# Swapping side chains on a minibinder against a bacteriophage protein

The binder covered a surface made mostly of strands and the loops beside them, where acidic side chains lay among aromatic and aliphatic ones. That surface belonged to a bacteriophage protein, possibly a single domain of it, and the binder was a 76-residue minibinder.

Target sequence: MYQYSFGNIDDDCDGPTIGGVEEFRSARWLIGRCGAEAFDAIEIGGLMFVNDGIAEPCTEPDDVPAFYSVYLHYADGHGHGVDCVGDFAAAERARAYAAQIRDAFGWPITIDRTPA

Starting binder: PPRIDKDSGRVTLHIKGRPPRDLELYEDFDGLYINKNYYDKYPLFFDEDEDVYYIIAKFGKRVNLRAVDNNTLVVQ

Predicted starting complex, target first:
Amino acid sequence: MYQYSFGNIDDDCDGPTIGGVEEFRSARWLIGRCGAEAFDAIEIGGLMFVNDGIAEPCTEPDDVPAFYSVYLHYADGHGHGVDCVGDFAAAERARAYAAQIRDAFGWPITIDRTPA
Amino acid sequence: PPRIDKDSGRVTLHIKGRPPRDLELYEDFDGLYINKNYYDKYPLFFDEDEDVYYIIAKFGKRVNLRAVDNNTLVVQ
């Protein structure tokens, strides 16, 4: 059950597809479940498929992202690393979503591995 | 068939045509997960009927994983 003002975070927009599946957005659900105090940062990364479903972060110069993900980083004592709250076919939509979350909750975007 | 040691904290994943991956294996409040570099985490399940592990990967895709020892999974 949500207890927070989510501002302009838009988890309900239709989006284009990645491999035939719509982009997803779930920040409202995760924040509502864990509480805003559970998180301290936002991250954006590019991912590549290593088989039909398994994706891994692009970490090498020649890696070509297939899609982009937005993550919430857990604050100390609240969780393990990050959780994905959105997958996007284009870097611009991932950045826009991350910005919506930043504007609503004030967490910094501390990592942005999208192309300029 | 071998069972993965869930308390080991790590698992090696073999994908045909790719180098083996060393993954983190951990338990959260809602189950067991595998993860690379603390980013995309995938829930890990065991299918009792097919005697095989599986994950739910990106976009809801089920990927079957056969255990070949207590720390090694092979993508099917």

Nothing here was measured: the complexes were predicted, and effects on binding were computed from their interfaces.

In the starting model, binder residues Y42, I55, A57 and V63 gathered around target I54. Binder F59 lay against a largely hydrophobic patch including target V21, F49 and F67, while binder Y39 met target E43, P57, Y71 and V82. Basic binder side chains formed salt bridges with target E56, D83 and D87. All swaps below were made in the binder.

## I55W

The first variant put tryptophan in place of binder I55, a strand residue resting against target I54. Predicted affinity declined from that of the starting design.

The variant could not be placed on the target with confidence, leaving no new contacts to read. An indole may have been too bulky for the cluster around target I54. The swap was dropped.

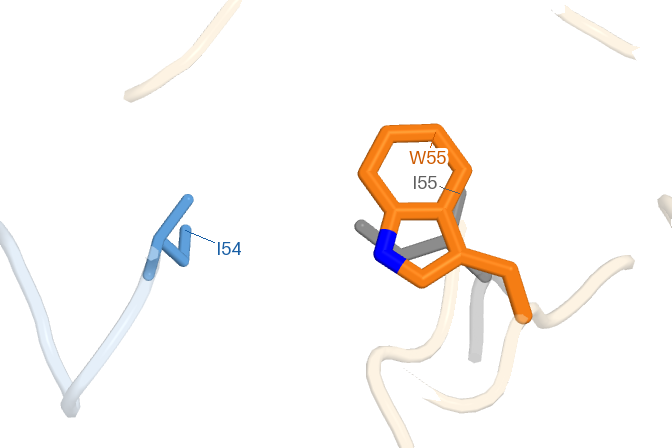
I55W beside target I54, with the old side chain in gray, the new one in orange and the target in blue. In every panel, a dashed line is a polar contact in that particular model; some don't hold up in repeat predictions, and the text doesn't count them.

## N37G, D40N and Y42F

Binder N37, in a loop, had no steady target contact. On the following strand, D40 hydrogen-bonded to target Y71, while Y42 touched target I54 and bonded to the backbone of target A55. Under N37G, D40N and Y42F, modelled affinity moved downward.

G37 and F42 made no lasting contact, and N40 only grazed target L47, A55, E56 and P57. Contacts shifted elsewhere too, with binder R18 trading its bond to the target V50 backbone for a salt bridge with target E56. No single swap could be blamed, and the starting design stayed.

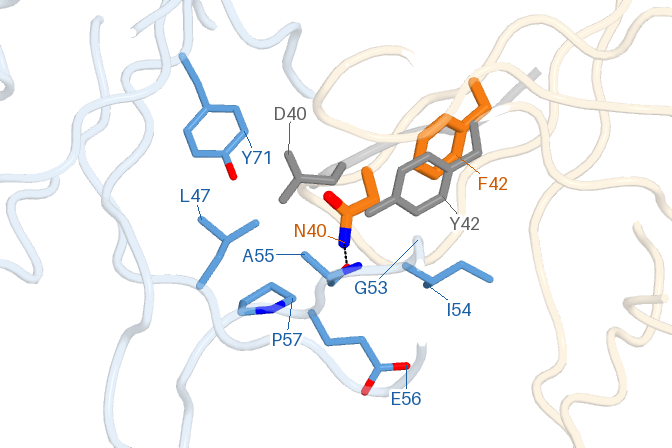
D40N and Y42F with target residues including I54, A55 and Y71.

## E24F, K36R and Y38E

Binder strand residue E24 had no regular partner, K36 on another strand formed a salt bridge with target E56, and loop residue Y38 leaned on target H80. The call for E24F, K36R and Y38E was that predicted binding was down.

No reliable complex emerged. A new glutamate near an acidic surface could have been unfavorable, but its effect could not be separated from the others. None of these swaps was kept.

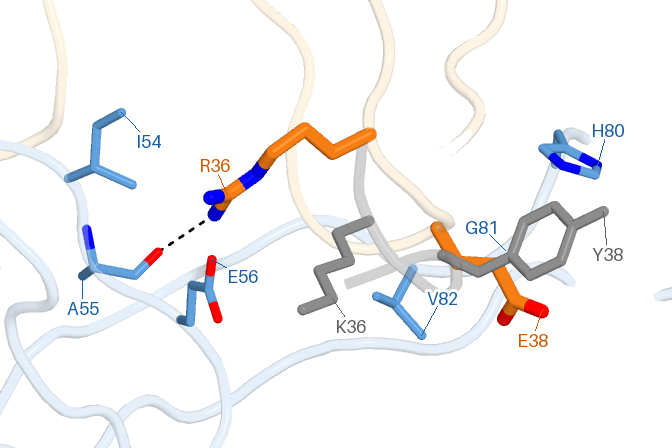
K36R and Y38E with target residues including E56, H80 and V82.

## D40N

This variant made D40N alone, replacing the strand aspartate that had touched and hydrogen-bonded to target Y71. Computed affinity improved over the starting design.

N40 bonded to the backbone of target A55 instead. Asparagine is about the size of aspartate, but it is neutral and can donate a hydrogen bond, which probably suited a spot offering backbone groups near acidic residues. This became the best design so far.

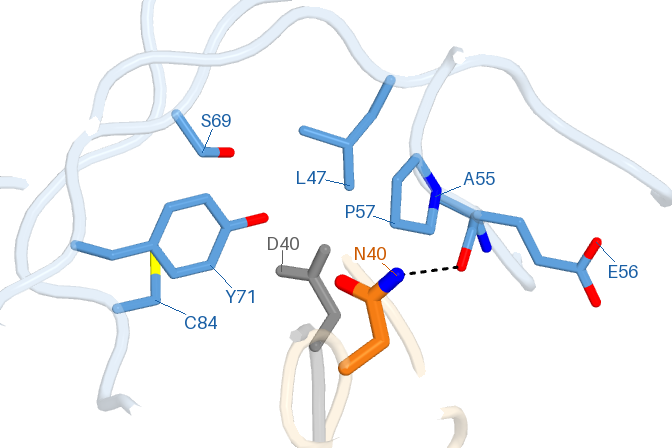
D40N among target residues including A55, E56, P57 and Y71.

## N37G

With D40N in place, glycine replaced binder N37, the loop residue without a steady target partner. Expected affinity moved downward.

G37 had no partner either, while binder I15 gained contact with target I54 and binder R18 paired with target E56. Those gains did not explain the decline. Glycine may have made the loop too flexible to hold its neighbors in position, and N37 was retained.

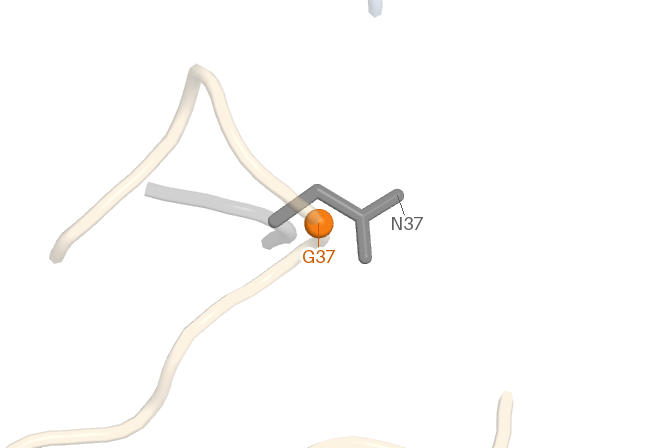
N37G, with no target residue near enough to be drawn.

## L25I, N35L and Y42F

Binder strand residues L25 and N35 had no steady contact with the target, while Y42 had started out against target I54, bonded to the backbone of target A55. For L25I, N35L and Y42F together, predicted binding was up by a large margin.

F42 still touched target I54, without the hydrogen bond, and I25 and L35 remained out of contact. Nearby, binder K36 stopped leaning on target E56 and bonded to the backbone of target V82, and binder Y38 formed a backbone-to-backbone bond with that same valine. Binder I15 also reached target I54.

The swaps may have adjusted the binder's own packing and seated the loop around Y38 better, though none could be credited individually. All three joined D40N in the best design so far.

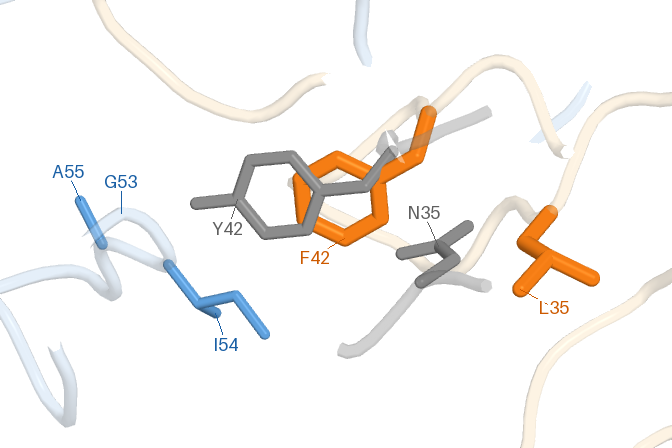
Y42F and N35L with target G53, I54 and A55.

## N37G on the updated design

N37G was tried again, now that binder N37 lightly brushed target H80. Modelled affinity showed a steep decline from the best design so far.

G37 made no steady contact. Binder K36 and Y38 lost their bonds to target V82, K36 returned to target E56, and binder F42 left target I54. This fitted the idea that glycine loosened the loop, which now had more to lose. The swap was discarded.

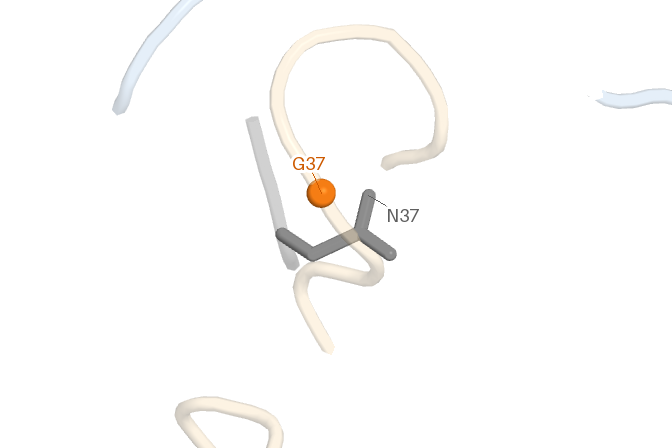
N37G, with the old binder laid onto the new pose and no target residue close enough to draw.

## R21I, K41Q and K58G

Binder strand residues R21, K41 and K58 formed salt bridges with target E56, D83 and D87, respectively. K58 also lay against target F67 and shared a backbone bond with target G53. Under R21I, K41Q and K58G, computed affinity moved sharply downward.

I21 and G58 held no steady contacts, and Q41 only skimmed target D83. Stripping positive charge from a face that met acidic residues was a likely cause, although glycine could also have weakened its strand. The basic residues stayed.

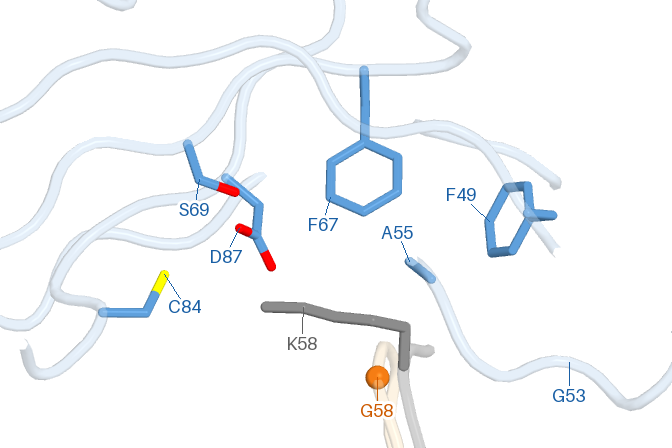
K58G with target residues including G53, F67 and D87.

## F42L

Leucine replaced binder F42, the strand residue whose ring rested on target I54. The prediction put binding far down.

The binder no longer had a dependable placement. Since leucine is also hydrophobic, the position seemed to need more than that, perhaps the reach or flat shape of a ring. F42 was kept.

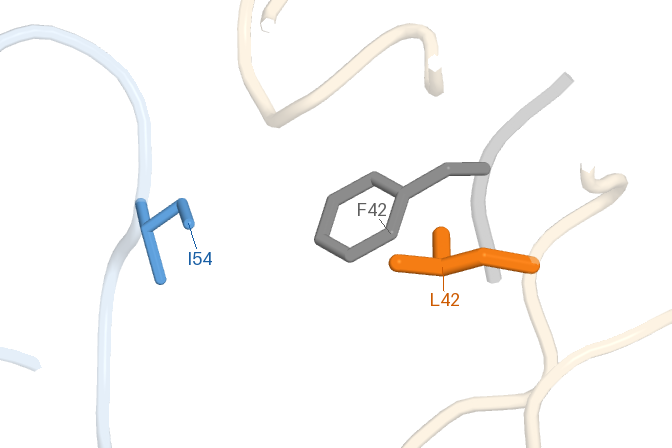
F42L next to target I54.

## K36N, Y39Q and F59H

Binder K36 bonded to the backbone of target H80 and V82. In the binder's loops, Y39 bonded to target E43 and touched target P57, Y71 and V82, while F59 covered target V21, F49, F67 and D87. K36N, Y39Q and F59H brought a large decline in predicted affinity.

The complex was too uncertain to interpret. Making both aromatic positions more polar plausibly cost hydrophobic burial, and asparagine lacks lysine's reach, but the individual costs were unknown. The variant was set aside.

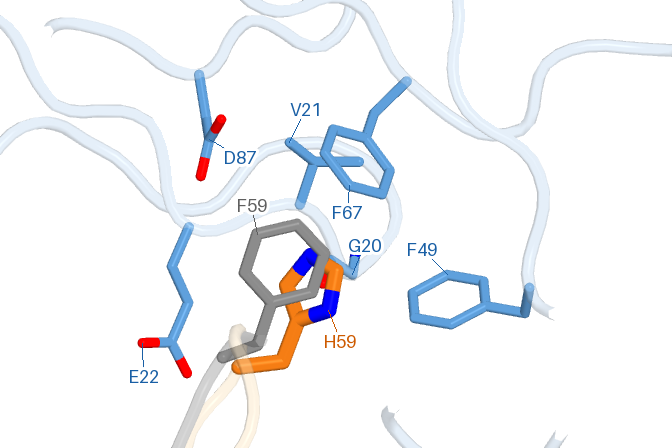
F59H with target residues including V21, F49 and F67, the variant laid onto the earlier design's pose.

## E24R, K36L and F42R

Binder E24 by now touched target H80, K36 bonded to the backbone of target H80 and V82, and F42 met target I54. With E24R, K36L and F42R, expected affinity fell a long way.

No trustworthy pose resulted. Leucine cannot make lysine's side-chain hydrogen bonds, and arginine brought charge to a hydrophobic cluster, so either might have contributed. Nothing was carried forward.

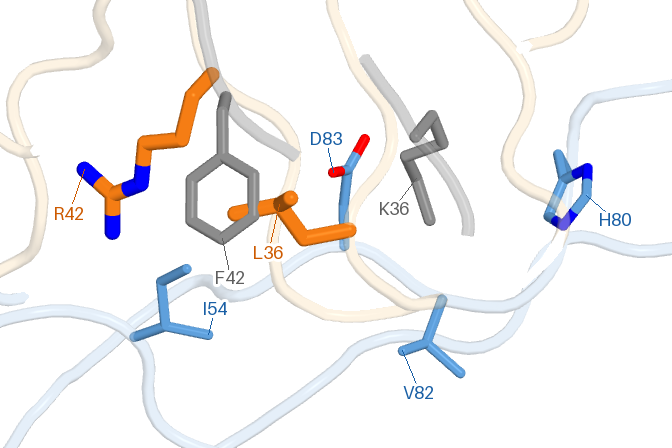
K36L and F42R with target I54, H80, V82 and D83, the variant laid onto the earlier design's pose.

## E24Q, Y39H and I55V

These swaps altered binder E24 beside target H80, Y39 with its bond to target E43 and broad ring contacts, and I55 against target I54. The computed call for E24Q, Y39H and I55V was that binding was heavily down.

The binder's position was again unresolved. Histidine may have been too short to do tyrosine's job, though this variant did not isolate it. The best design so far was unchanged.

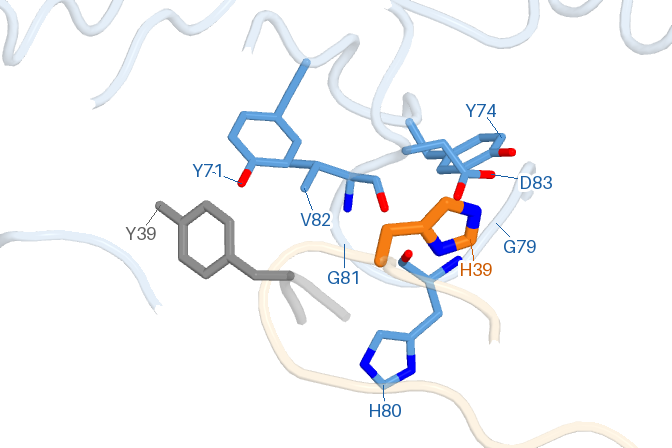
Y39H with target residues including Y71 and V82, the variant laid onto the earlier design's pose.

## I55Q

Glutamine replaced binder I55 at its contact with target I54. Predicted affinity showed no real departure from the best design so far.

Q55 still touched target I54, and binder V75 joined it, while binder F42 and A57 lost that contact and binder K58 lost its backbone bond to target G53. Glutamine's flexible methylenes perhaps stood in for isoleucine where a bulky tryptophan could not. With no gain, I55 stayed.

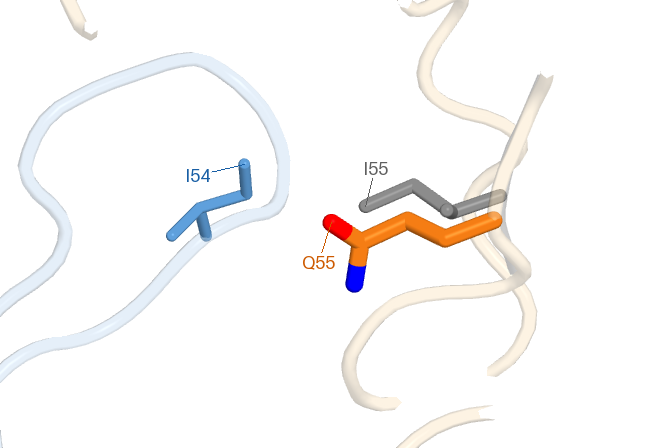
I55Q beside target I54.

## Y38R

Binder loop residue Y38 lay over target G81 and V82 and shared a backbone bond with the latter. Under Y38R, modelled affinity moved downward.

R38 formed a salt bridge with target E43 and still touched target V82. However, its backbone bond and its contact with target G81 were gone, as was the bond from binder K58 to target G53. The new charge pair apparently did not repay the loss of close backbone contact, and tyrosine was retained.

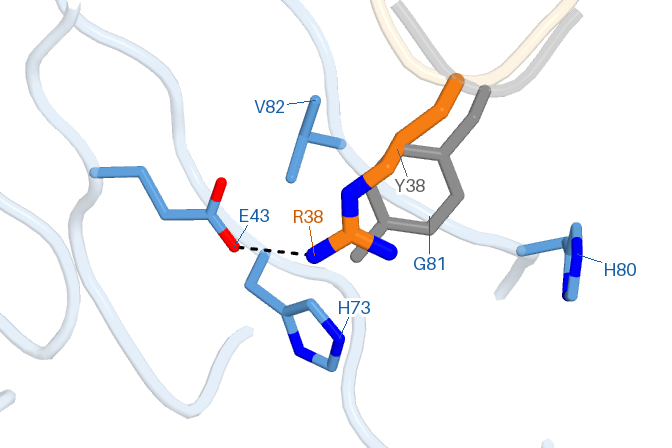
Y38R with target E43, H73, H80, G81 and V82.

## A57L

Binder A57, a small strand residue, sat against target G53 and I54. With leucine there, the prediction was that binding was down.

L57 kept both partners, binder I15 reached target N51, and binder K61 bonded to the backbone of target D52. Meanwhile binder F42 and I55 came off target I54, and binder K58 lost its bond to target G53. The larger side chain probably nudged this target loop away from its other partners. Alanine stayed.

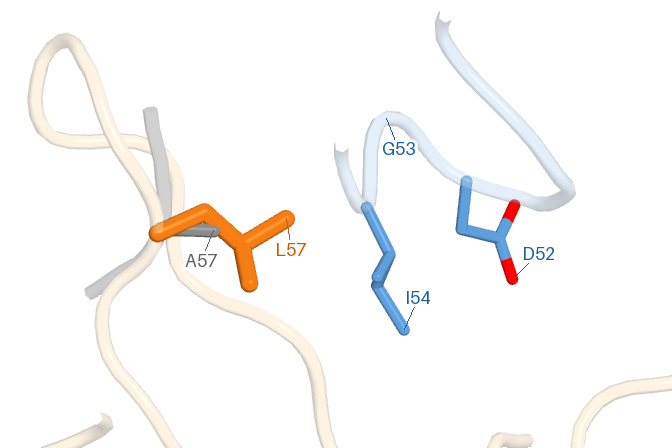
A57L with target D52, G53 and I54.

## F29I, N37S and F42D

Binder loop residues F29 and N37 only grazed target R33 and H80, respectively, while F42 rested on target I54. F29I, N37S and F42D gave a decline in computed affinity.

I29 and S37 kept those faint contacts, but D42 had no steady partner. Binder A57 left target G53 and I54, and binder K58 lost its backbone bond. A carboxylate was probably a poor neighbor for target I54, though the other swaps may have mattered. All three were dropped.

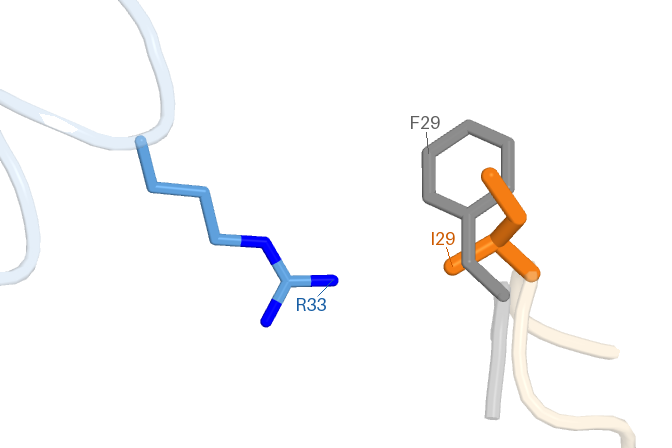
F29I near target R33.

## F59K

Lysine replaced binder F59, the loop residue covering target V21, F49, F67 and D87. Expected affinity moved far downward.

No convincing bound arrangement was found. Although target D87 offered a possible charge partner, the rest of the patch was hydrophobic and likely needed a ring to bury it. F59 was kept.

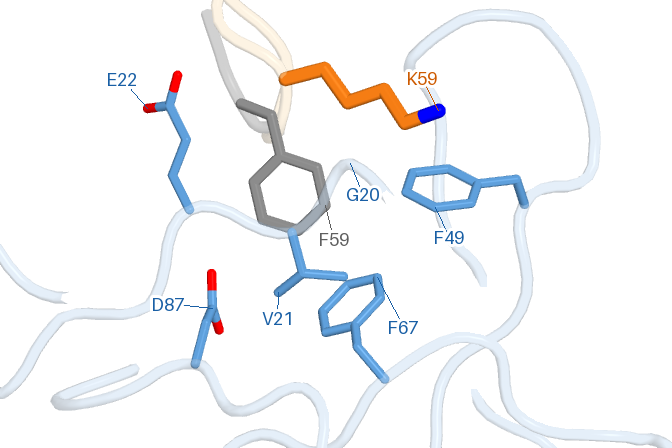
F59K with target residues including V21, F49, F67 and D87.

## E24H, F29V and I55L

Binder E24 touched target H80, F29 brushed target R33, and I55 met target I54. For E24H, F29V and I55L, predicted binding was down.

V29 kept its slight contact, but H24 and L55 lost theirs. Binder F42 also left target I54, and binder K58 lost its bond to target G53. Those last changes had accompanied I55Q at no clear cost, so the losses at binder positions 24 and 55 seemed likelier causes. The variant was not kept.

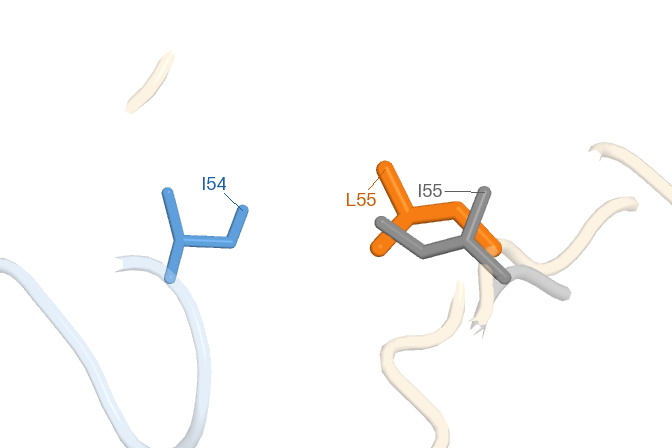
I55L next to target I54.

## Y38P

Proline replaced binder Y38, which covered target G81 and V82 and bonded to the V82 backbone. Modelled affinity declined greatly from the best design so far.

P38 made no steady contact, binder F42 and A57 left target I54, and binder K58 lost its bond to target G53. Proline has no backbone NH and restricts loop shape, so it probably disrupted the backbone pairing as well as removing the aromatic ring. The swap was rejected.

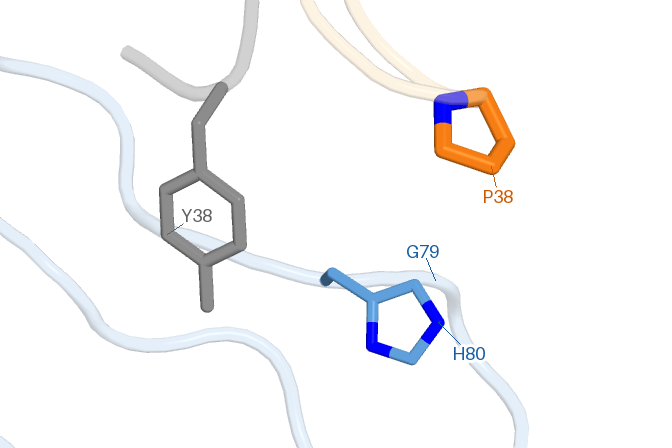
Y38P with target G79 and H80, the old binder laid onto the new pose.

## The resulting design and what the target wants

The best design overall carried L25I, N35L, D40N and Y42F. It had a confidently modelled interface and was predicted to bind far better than the start.

Final binder: PPRIDKDSGRVTLHIKGRPPRDLEIYEDFDGLYILKNYYNKFPLFFDEDEDVYYIIAKFGKRVNLRAVDNNTLVVQ

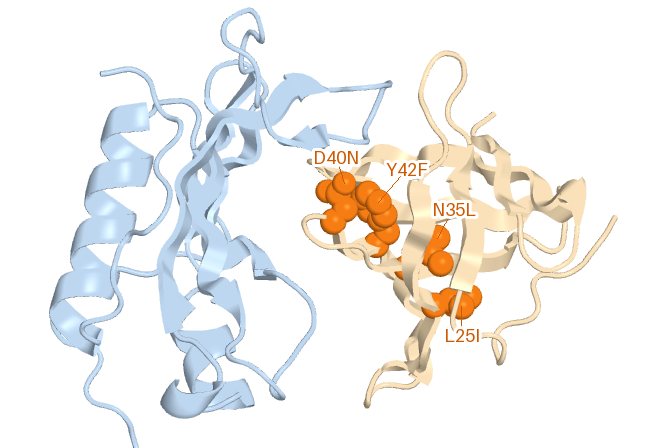
The whole final complex, with the target in pale blue, the binder in pale orange and the side chains of L25I, N35L, D40N and Y42F as orange spheres.

The predictions favored a closely fitted hydrophobic cluster around target I54, built from binder I15, F42, I55, A57 and V63. Position 42 did best with an aromatic ring and position 57 with a small side chain, while position 55 accepted glutamine but not tryptophan. Binder F59 supplied the ring for target V21, F49 and F67. Binder Y39 spanned target E43, P57, Y71 and V82, though it was only changed alongside other residues.

They also favored hydrogen bonds to the target's backbone: from neutral binder N40 to target A55, from binder K36 to target H80 and V82, and from binder Y38 to target V82. Basic binder residues at 21, 41 and 58 matched target E56, D83 and D87, on evidence from a combined swap. Binder I25 and L35 may have helped from within the fold.

The changes the predictions disfavored were glycine at binder position 37, proline or arginine at 38, leucine at 42, extra bulk at 55 or 57, charge in place of the ring at 59, and wholesale removal of the basic side chains facing the target's acids.